Tuning a minibinder against a tetratricopeptide repeat-containing protein

This site on a tetratricopeptide repeat-containing protein poses a problem of mixed chemistry. Its helices and loops set leucine, valine, proline and tyrosine beside charged and amide side chains, so a binder has to cover greasy surface without stranding polar groups away from water. Every structure and outcome here is computed, and none is measured.

The target sequence is: MKKWMFFGALLCLGLGGCATHGCDTSAPGSPCRADYLLYQNDMLQAKLLINERREENYELASALLKRAAKQDATGEAEFYQAVLLIRLGADEHQVNDMLKESADRKYPLAIALLAERTATRDQEKALIYRSQYDELDVAKSGYPSFAQALIVVNKLVARNK

The starting binder, 67 residues long, is: SIRKAIEKALEYARENFLFEELRRLIELAEKVDDDEESGGYTKEEVKQALSDILGERLAKKFDSYFD

Predicted complex (target, then binder):
């Protein structure tokens, strides 16, 4: 019995989970390239609509983000969904759940926003989010420092310009 | 020039909080600089890369900077 459990828990799980990412998204005409281009378009269009701050476009932006989330491994789609929820005055529990989904994928702006949103209720947990941000090594990725990330997320979640 | 177009795309991504696109634009800029010795990138290759990163419609905004 014990050896059967070890055999059933082989390291194959890590490799099997990556099979869907082996498709060449750069090859013209490949099926996964079309899906990738759609994802890029959906994600970019949603972000541009959100930055325009025209509330009549938020339903479309939300729909684009939900479709983009199917391909998005970065957590960006969930972060922007949370931005829309905040602007629309949604329940705090719903907002925090969406931000946690984004932060679980290590999306830097979600971690920064959670650190800020948590600070008044649970300072110890807010410091954990700050430590997670520090571990991201964002300087090489173009993402901002933690202090600048707070400025960015506060601008994004503000209802007015 | 190619470098001018990339610089303008970087500036746009920063101003609009497009950090995932910014990351990829930084990688493109580094590749363009690294390959200069070995023949470099053509304008058409860089235009295609911008389209892959920013989508076709937005990438076209930078076409005039290639001149």
């Amino acid at each position: 019995m014990k050896k059967w459990m070890f055999f059933g828990a082989l390291l194959c799980l890590g490799l099997g989970g990556c099979a869907t990412h082996g498709c060449d998204t750069s090859a013209p005409g490949s099926p996964c390239r079309a899906d990738y281009l759609l994802y890029q378009n959906d994600m970019l269009q949603a972000k541009l609509l959100i930055n325009e701050r025209r509330e009549e476009n938020y339903e479309l932006a939300s729909a684009l983000l939900k479709r983009a989330a199917k391909q998005d491994a970065t957590g960006e789609a969930e972060f922007y969904q949370a931005v829309l929820l905040i602007r629309l005055g949604a329940d705090e529990h719903q907002v925090n759940d969406m931000l946690k989904e984004s932060a679980d994928r290590k999306y830097p702006l979600a971690i920064a926003l959670l650190a800020e949103r948590t600070a008044t209720r649970d300072q110890e947990k807010a410091l954990i989010y700050r430590s997670q941000y520090d571990e991201l090594d964002v300087a090489k990725s173009g993402y901002p420092s933690f202090a600048q990330a707070l400025i960015v997320v506060n601008k994004l979640v503000a209802r007015n310009k | 020039s190619i470098r001018k177009a990339i610089e303008k795309a970087l500036e746009y991504a920063r101003e609009n909080f497009l950090f995932e696109e910014l990351r990829r634009l930084i990688e493109l800029a580094e590749k363009v600089d690294d390959d200069e010795e070995s023949g470099g990138y053509t304008k058409e290759e860089v235009k295609q890369a911008l389209s892959d990163i920013l989508g076709e419609r937005l990438a076209k905004k930078f076409d005039s900077y290639f001149d």

At the start, the binder's Phe17 lies against target Val152, Lys155 and Leu156, and its Phe19 against target Leu109, Tyr143, Pro144 and Val152. Binder Leu18 meets target Leu44 and Lys47, while binder Glu20 hydrogen-bonds to target Tyr143 and binder Glu21 pairs with target Lys47. All changes are made in the binder.

The first trial puts tyrosine in place of Leu22, alanine in place of Ile53 and tyrosine in place of Gly55. The leucine rests on target Gly142, and the other two graze target Gln40 and Leu44, respectively. The variant comes out far behind the start in the prediction, with no reliable placement on the target. Two new rings may be too bulky here.

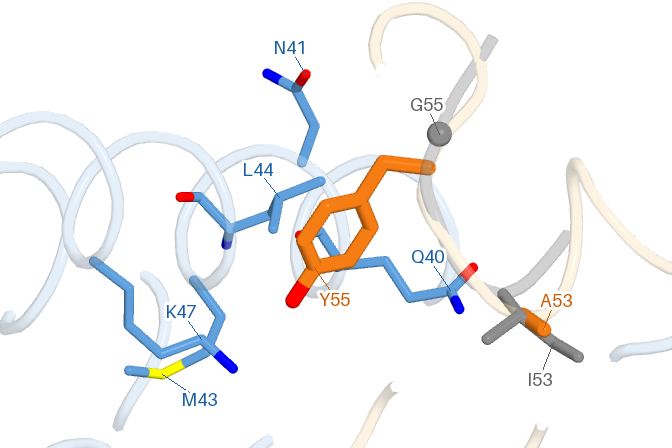
Tyrosine in place of Gly55 and alanine in place of Ile53 are laid onto the earlier pose near target Gln40 and Leu44, with old side chains gray, new ones orange and target residues blue. The close-ups each come from a single predicted structure, whose polar contacts are dashed; a bond that most other predictions lack is treated as absent in the text.

Again from the start, the next trial has isoleucine in place of Phe19, phenylalanine in place of Ile53 and isoleucine in place of Leu54. Phe19 covers the patch around target Tyr143, while the others brush target Gln40 and Leu44. Predicted affinity decreases sharply, and no convincing complex forms. A branched aliphatic group probably cannot cover what the ring does.

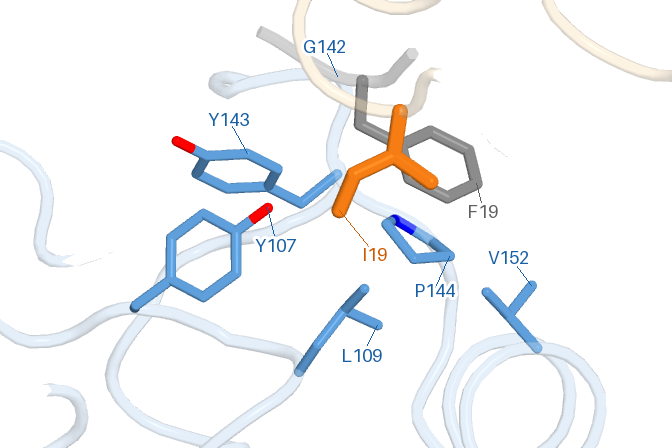
Isoleucine in place of Phe19 is shown by target Leu109, Tyr143, Pro144 and Val152.

Arginine in place of Glu21 comes with proline in place of Ile53. The glutamate forms a salt bridge with target Lys47 but also sits near target Glu76; the isoleucine skims target Gln40. The modelled interaction gets much weaker, leaving the pose uncertain. Reversing the charge may cost more than it relieves, and proline could distort the binder's third helix.

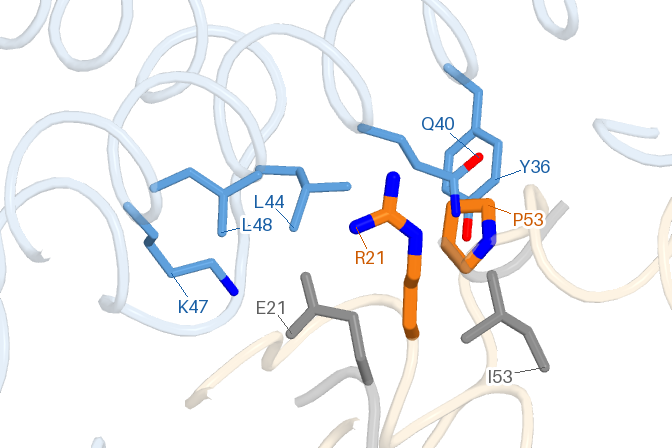
Binder Arg21 and Pro53 are overlaid on the earlier pose near target Gln40 and Lys47.

The fourth trial sets aspartate in place of Phe19, on the target's Tyr143 patch, and asparagine in place of Arg23, which leans on target Ser141. It falls far behind in the prediction and finds no settled position. Burying a carboxylate against nonpolar surface is the likelier cost.

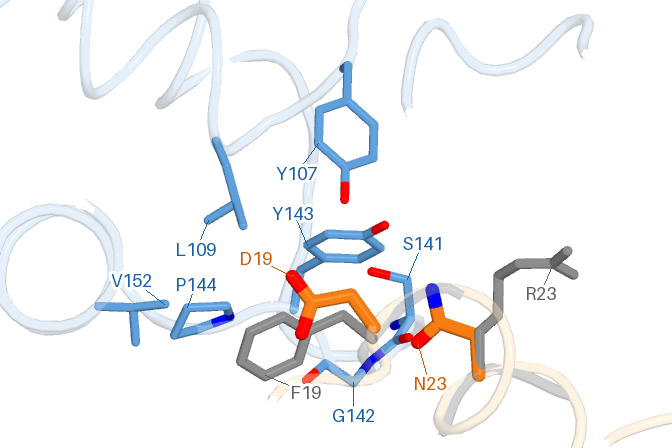
Binder Asp19 and Asn23 are laid onto the earlier pose by target Ser141 and Tyr143.

Next come histidine in place of Glu20, which touches target Glu76 and bonds to target Tyr143, and tryptophan in place of Glu21, the partner of target Lys47. Predicted affinity decreases greatly. No dependable pose emerges, plausibly because neither ring can stand in for a carboxylate.

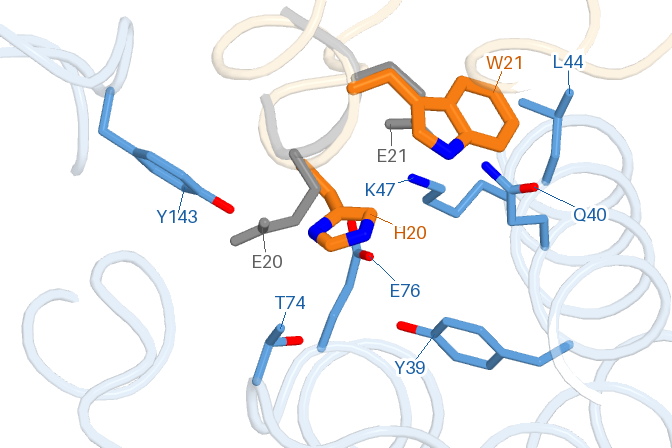
Binder His20 and Trp21 are superimposed on the earlier pose near target Lys47, Glu76 and Tyr143.

The sixth trial uses valine in place of Leu18, aspartate in place of Arg24 and leucine in place of Ile26. Leu18 sits against target Leu44 and Lys47, Arg24 just reaches target Tyr36 and Gln40, and Ile26 grazes target Gly142. The modelled interaction gets far weaker, with no clear docking. Valine may be too short, though the change of charge could also matter.

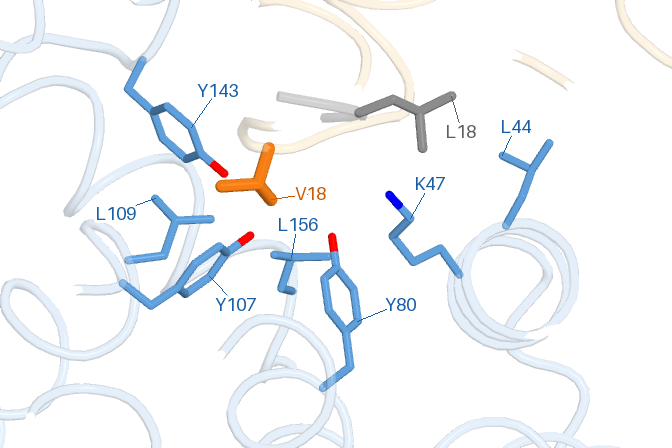
Valine in place of Leu18 is laid onto the earlier pose beside target Leu44 and Lys47.

Tyrosine in place of Leu18 is then combined with alanine in place of Glu20 and phenylalanine in place of Leu54. Both leucines meet target Leu44, the second only lightly, and the glutamate bonds to target Tyr143. This design comes out far behind in the prediction and cannot be placed with confidence. Crowding and the missing carboxylate are both reasonable suspects.

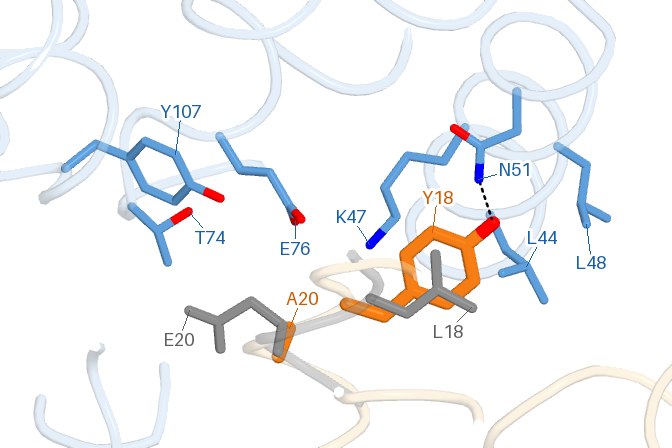
Binder Tyr18 and Ala20 appear with target Leu44, Lys47 and Glu76.

The eighth trial puts methionine in place of Ile26, glutamate in place of Asp35 and asparagine in place of Gly55. Ile26 and Gly55 only brush target Gly142 and Leu44, and Asp35 has no lasting contact. Predicted affinity increases. Binder Met26 now rests on target Gly142, and binder Asn55 lies against target Leu44 and hydrogen-bonds to target Asn41, while the new glutamate stays free. Firming up marginal contacts probably helps, though no change is isolated. All three carry forward into the best design so far.

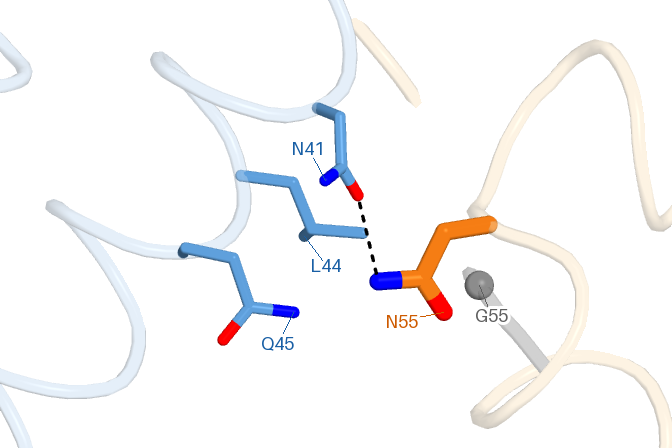
Asparagine in place of Gly55 is shown with target Asn41, Leu44 and Gln45.

Onto that design go leucine in place of Phe19, lysine in place of Arg23 and phenylalanine in place of Leu58. The old residues contact the target's Tyr143 patch, Ser141 and Leu44, respectively. The modelled interaction gets much weaker and the pose becomes unreliable. Leucine may be a poor substitute for a flat ring, or the added phenylalanine may crowd its neighbours.

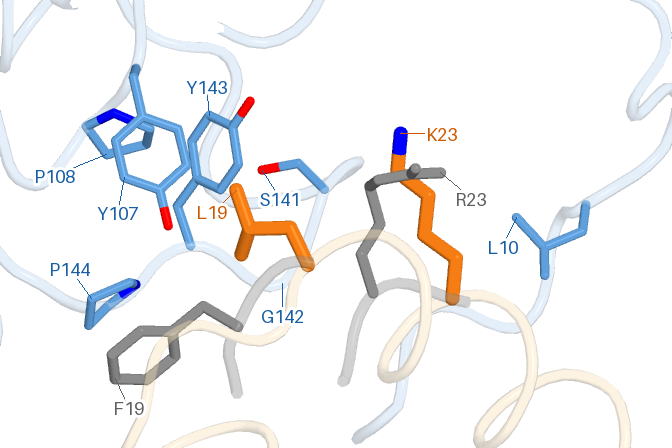
Binder Leu19 and Lys23 are drawn with target Ser141, Tyr143 and Pro144.

The tenth trial has lysine in place of Leu18, aspartate in place of Glu21 and glutamine in place of Asp52. The first two old residues flank target Lys47; Asp52 has a salt bridge to target Arg33 and a backbone hydrogen bond with target Gln40. Predicted affinity decreases steeply, with no credible pose. Setting lysine beside lysine while disturbing the salt bridges probably spoils the charge match.

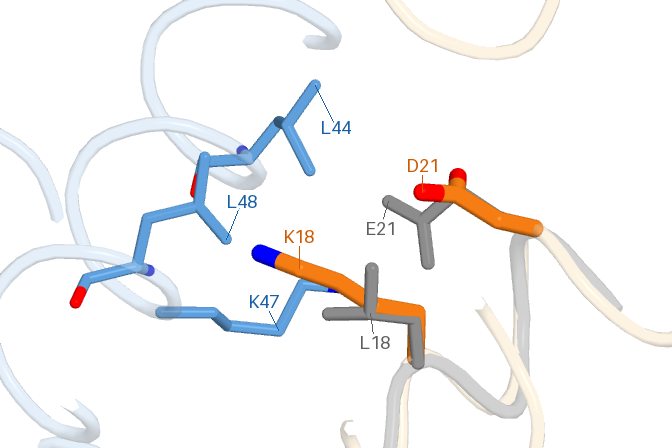
Binder Lys18 and Asp21 are overlaid on the earlier pose by target Leu44, Lys47 and Leu48.

Alanine in place of Leu18 and aspartate in place of Glu20 shorten two side chains, one on target Leu44 and Lys47, the other now on target Thr74 and Tyr143. The pair lands far behind the best design so far in the prediction, without a trustworthy placement. Each keeps its chemical class, which suggests that reach matters.

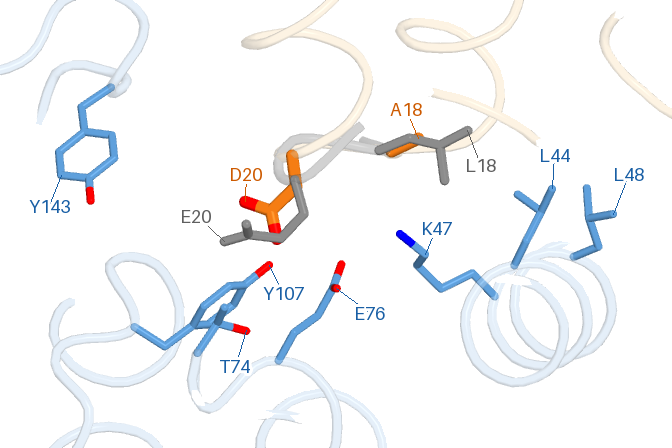
Binder Ala18 and Asp20 are shown with target Leu44, Lys47, Thr74 and Tyr143.

The twelfth trial brings alanine in place of Glu21, isoleucine in place of Leu22 and arginine in place of Glu35. Glu21 pairs with target Lys47, Leu22 touches target Gly142, and Glu35 has no regular partner. The modelled interaction gets far weaker, and the docking is unresolved. Removal of the salt bridge is the simplest explanation.

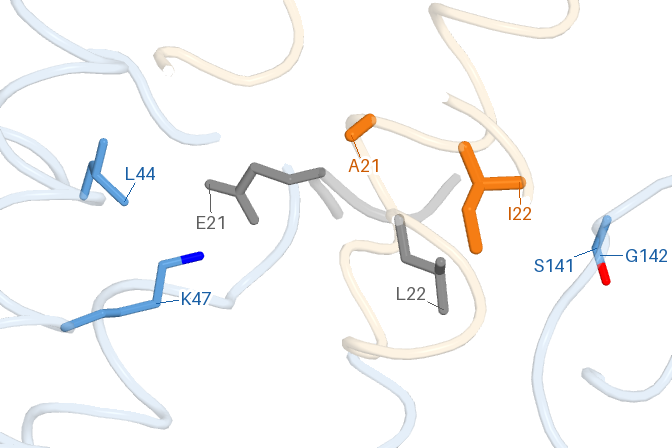
Binder Ala21 and Ile22 appear near target Lys47 and Gly142.

Then come isoleucine in place of Phe17, methionine in place of Phe19 and lysine in place of Glu20. The rings share target Val152, Phe17 also has a backbone hydrogen bond with target Tyr80, and Glu20 bonds to target Tyr143. Predicted affinity decreases by a wide margin. No firm pose remains, presumably because so much closely fitted surface alters at once.

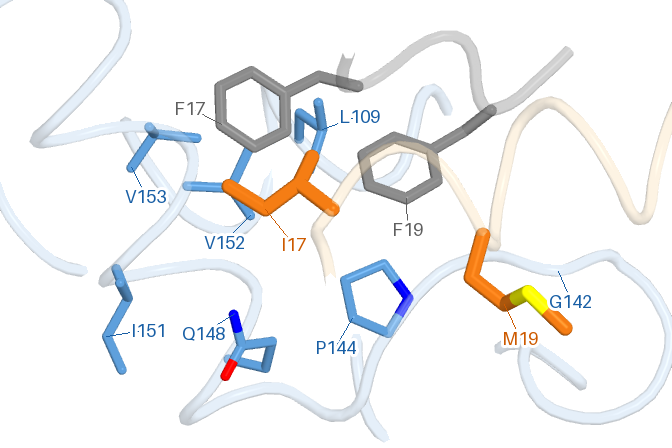
Binder Ile17 and Met19 are laid onto the earlier pose near target Leu109, Pro144 and Val152.

The fourteenth trial pairs lysine in place of Arg23, which lies on target Ser141, with glycine in place of Ser38, a loop residue without a stable target contact. It comes out ahead in the prediction, and both changes are kept. The lysine still meets target Ser141, the glycine stays unengaged, and binder Leu58 leaves target Leu44. These contacts do not explain the gain, but the lysine now looks an unlikely culprit in the ninth trial.

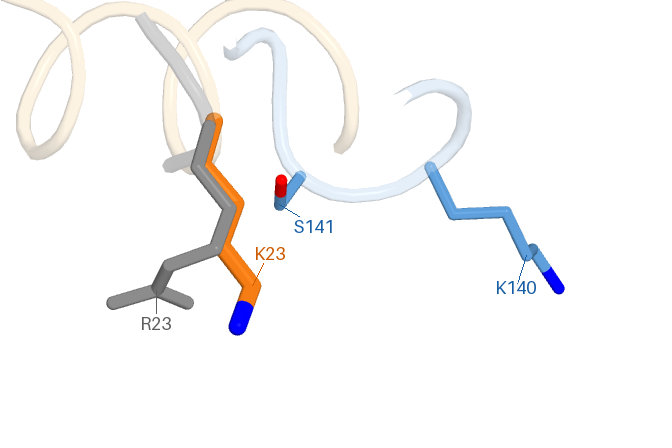
Lysine in place of Arg23 is shown beside target Lys140 and Ser141.

Alanine in place of Glu20 returns, this time with glutamate in place of Leu54. Glu20 lies against target Thr74, Glu76 and Tyr143, and Leu54 skims target Leu44. The modelled interaction gets much weaker, with no assured pose. Losing the hydrogen bond to the tyrosine could account for that, as could putting a charge in a hydrophobic position.

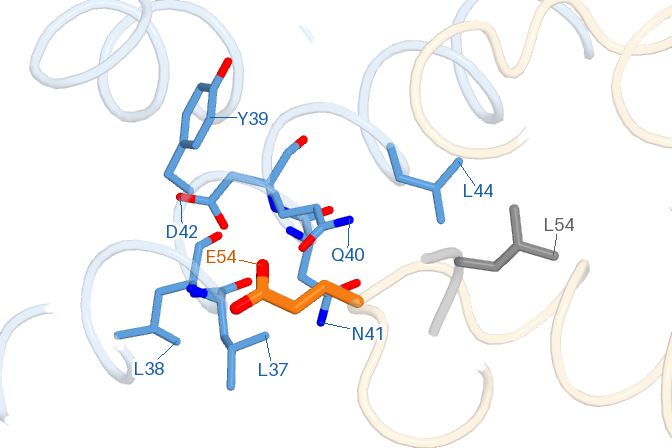
Glutamate in place of Leu54 is overlaid on the earlier pose near target Gln40, Asn41 and Leu44.

The sixteenth trial puts tyrosine in place of Phe19, aspartate in place of Glu20 and methionine in place of Ile53. The first two old residues converge on target Tyr143, and the third grazes target Gln40. Predicted affinity decreases markedly, and the placement is doubtful. The fit may be too close to accept an extra hydroxyl or a shorter acid.

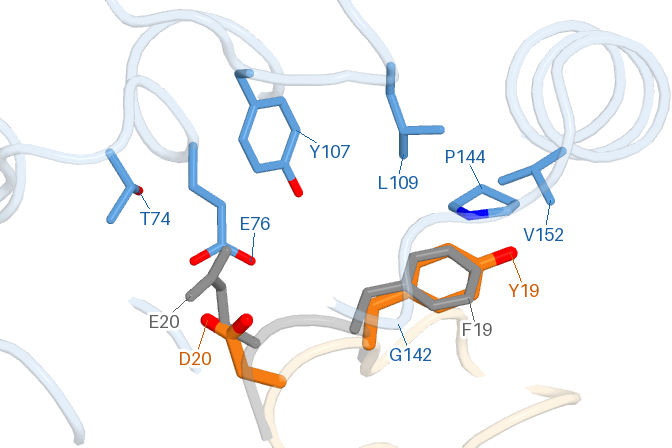
Binder Tyr19 and Asp20 are drawn with target Thr74, Glu76, Leu109 and Pro144.

Alanine in place of Leu22, which rests on target Gly142, is tried with valine in place of Ala49, which has no persistent contact. The modelled interaction gets stronger, making this the best design so far. Binder Val49 reaches target Phe6 and binder Arg24 settles against target Gln40, while binder Ala22 loses its contact and binder Asn55 its hydrogen bond to target Asn41. The new hydrophobic contact may be responsible, or the smaller alanine may let the helix sit better.

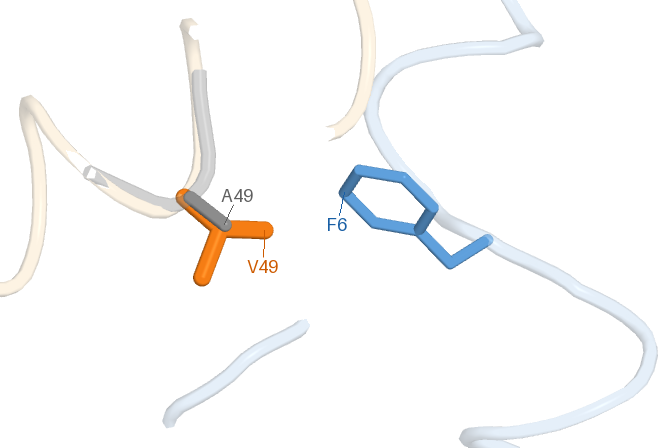
Valine in place of Ala49 is shown by target Phe6, with the old binder laid onto the new pose.

With both changes retained, the eighteenth trial adds valine in place of Leu18, on target Leu44 and Lys47, and proline in place of Glu45, which just reaches target Lys3. It comes out far behind in the prediction. The valine keeps leucine's partners, but the binder shifts, its Asn55 leaves target Leu44, and the proline has no steady contact. The shorter side chain may pull the binder out of position, or proline may disturb the third helix.

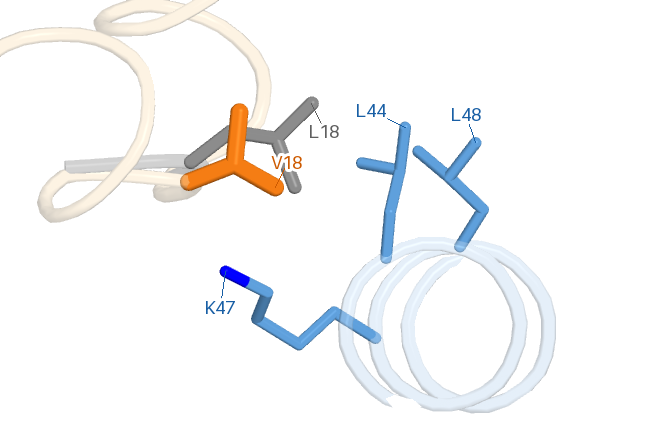
Valine in place of Leu18 appears with target Leu44, Lys47 and Leu48.

Tyrosine in place of Phe19 and aspartate in place of Glu20, both at target Tyr143, now join aspartate in place of Asn55, which lies on target Leu44. Predicted affinity decreases sharply. In a shifted pose, binder Tyr19 misses target Leu109 and binder Asp20 holds nothing, although binder Asp55 hydrogen-bonds to target Gln45. The binder's Phe17 also loses its bond to target Tyr80, and its Met26 leaves target Gly142. Again the shorter acid seems unable to do glutamate's job.

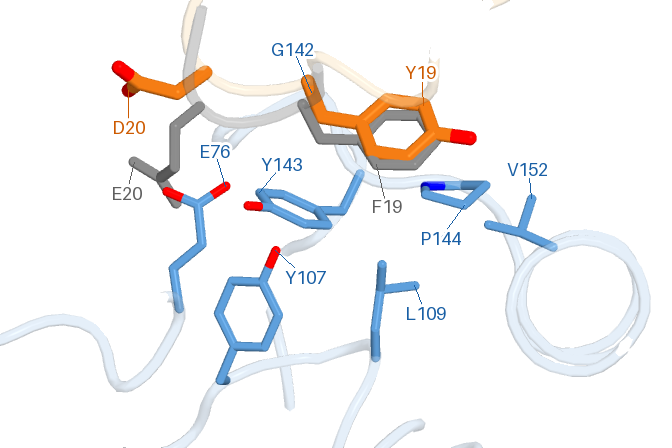
Binder Tyr19 and Asp20 are shown with target Glu76, Leu109, Tyr143 and Val152.

The best design overall comes from the seventeenth trial and is far ahead of the start in the prediction, with a confidently modelled interface. It carries Ala22, Lys23, Met26, Glu35, Gly38, Val49 and Asn55.

Its sequence is: SIRKAIEKALEYARENFLFEEAKRLMELAEKVDDEEEGGGYTKEEVKQVLSDILNERLAKKFDSYFD

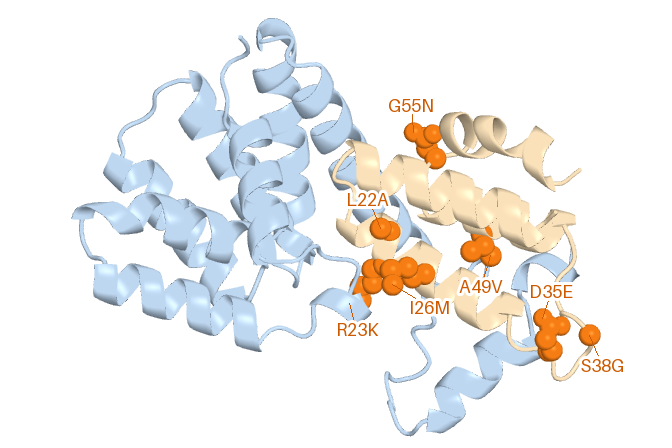
The whole final complex is shown with the target pale blue, the binder pale orange and side chains that differ from the start as orange spheres.

The predictions favor an interface carried by binder residues 17 to 21. They call for phenylalanines at 17 and 19 on the hydrophobic surface around target Val152, leucine at 18 against target Leu44 and Lys47, and full-length glutamates at 20 and 21 for target Tyr143 and Lys47. Binder Asn16 adds a backbone hydrogen bond with target Asn51, and binder Asp52 a salt bridge with target Arg33. Around that core, the favored design has methionine at 26 on target Gly142, valine at 49 on target Phe6 and asparagine at 55 on target Leu44, with a small residue at 22 and a long basic one at 23.

The predictions argue against shortening, enlarging or changing the charge of the core side chains, and possibly against proline in the third helix. Since changes always come in groups, each single preference is an inference. Still, every variant that alters residues 17 to 21 falls far behind in the prediction, and every predicted gain comes from changes outside that stretch.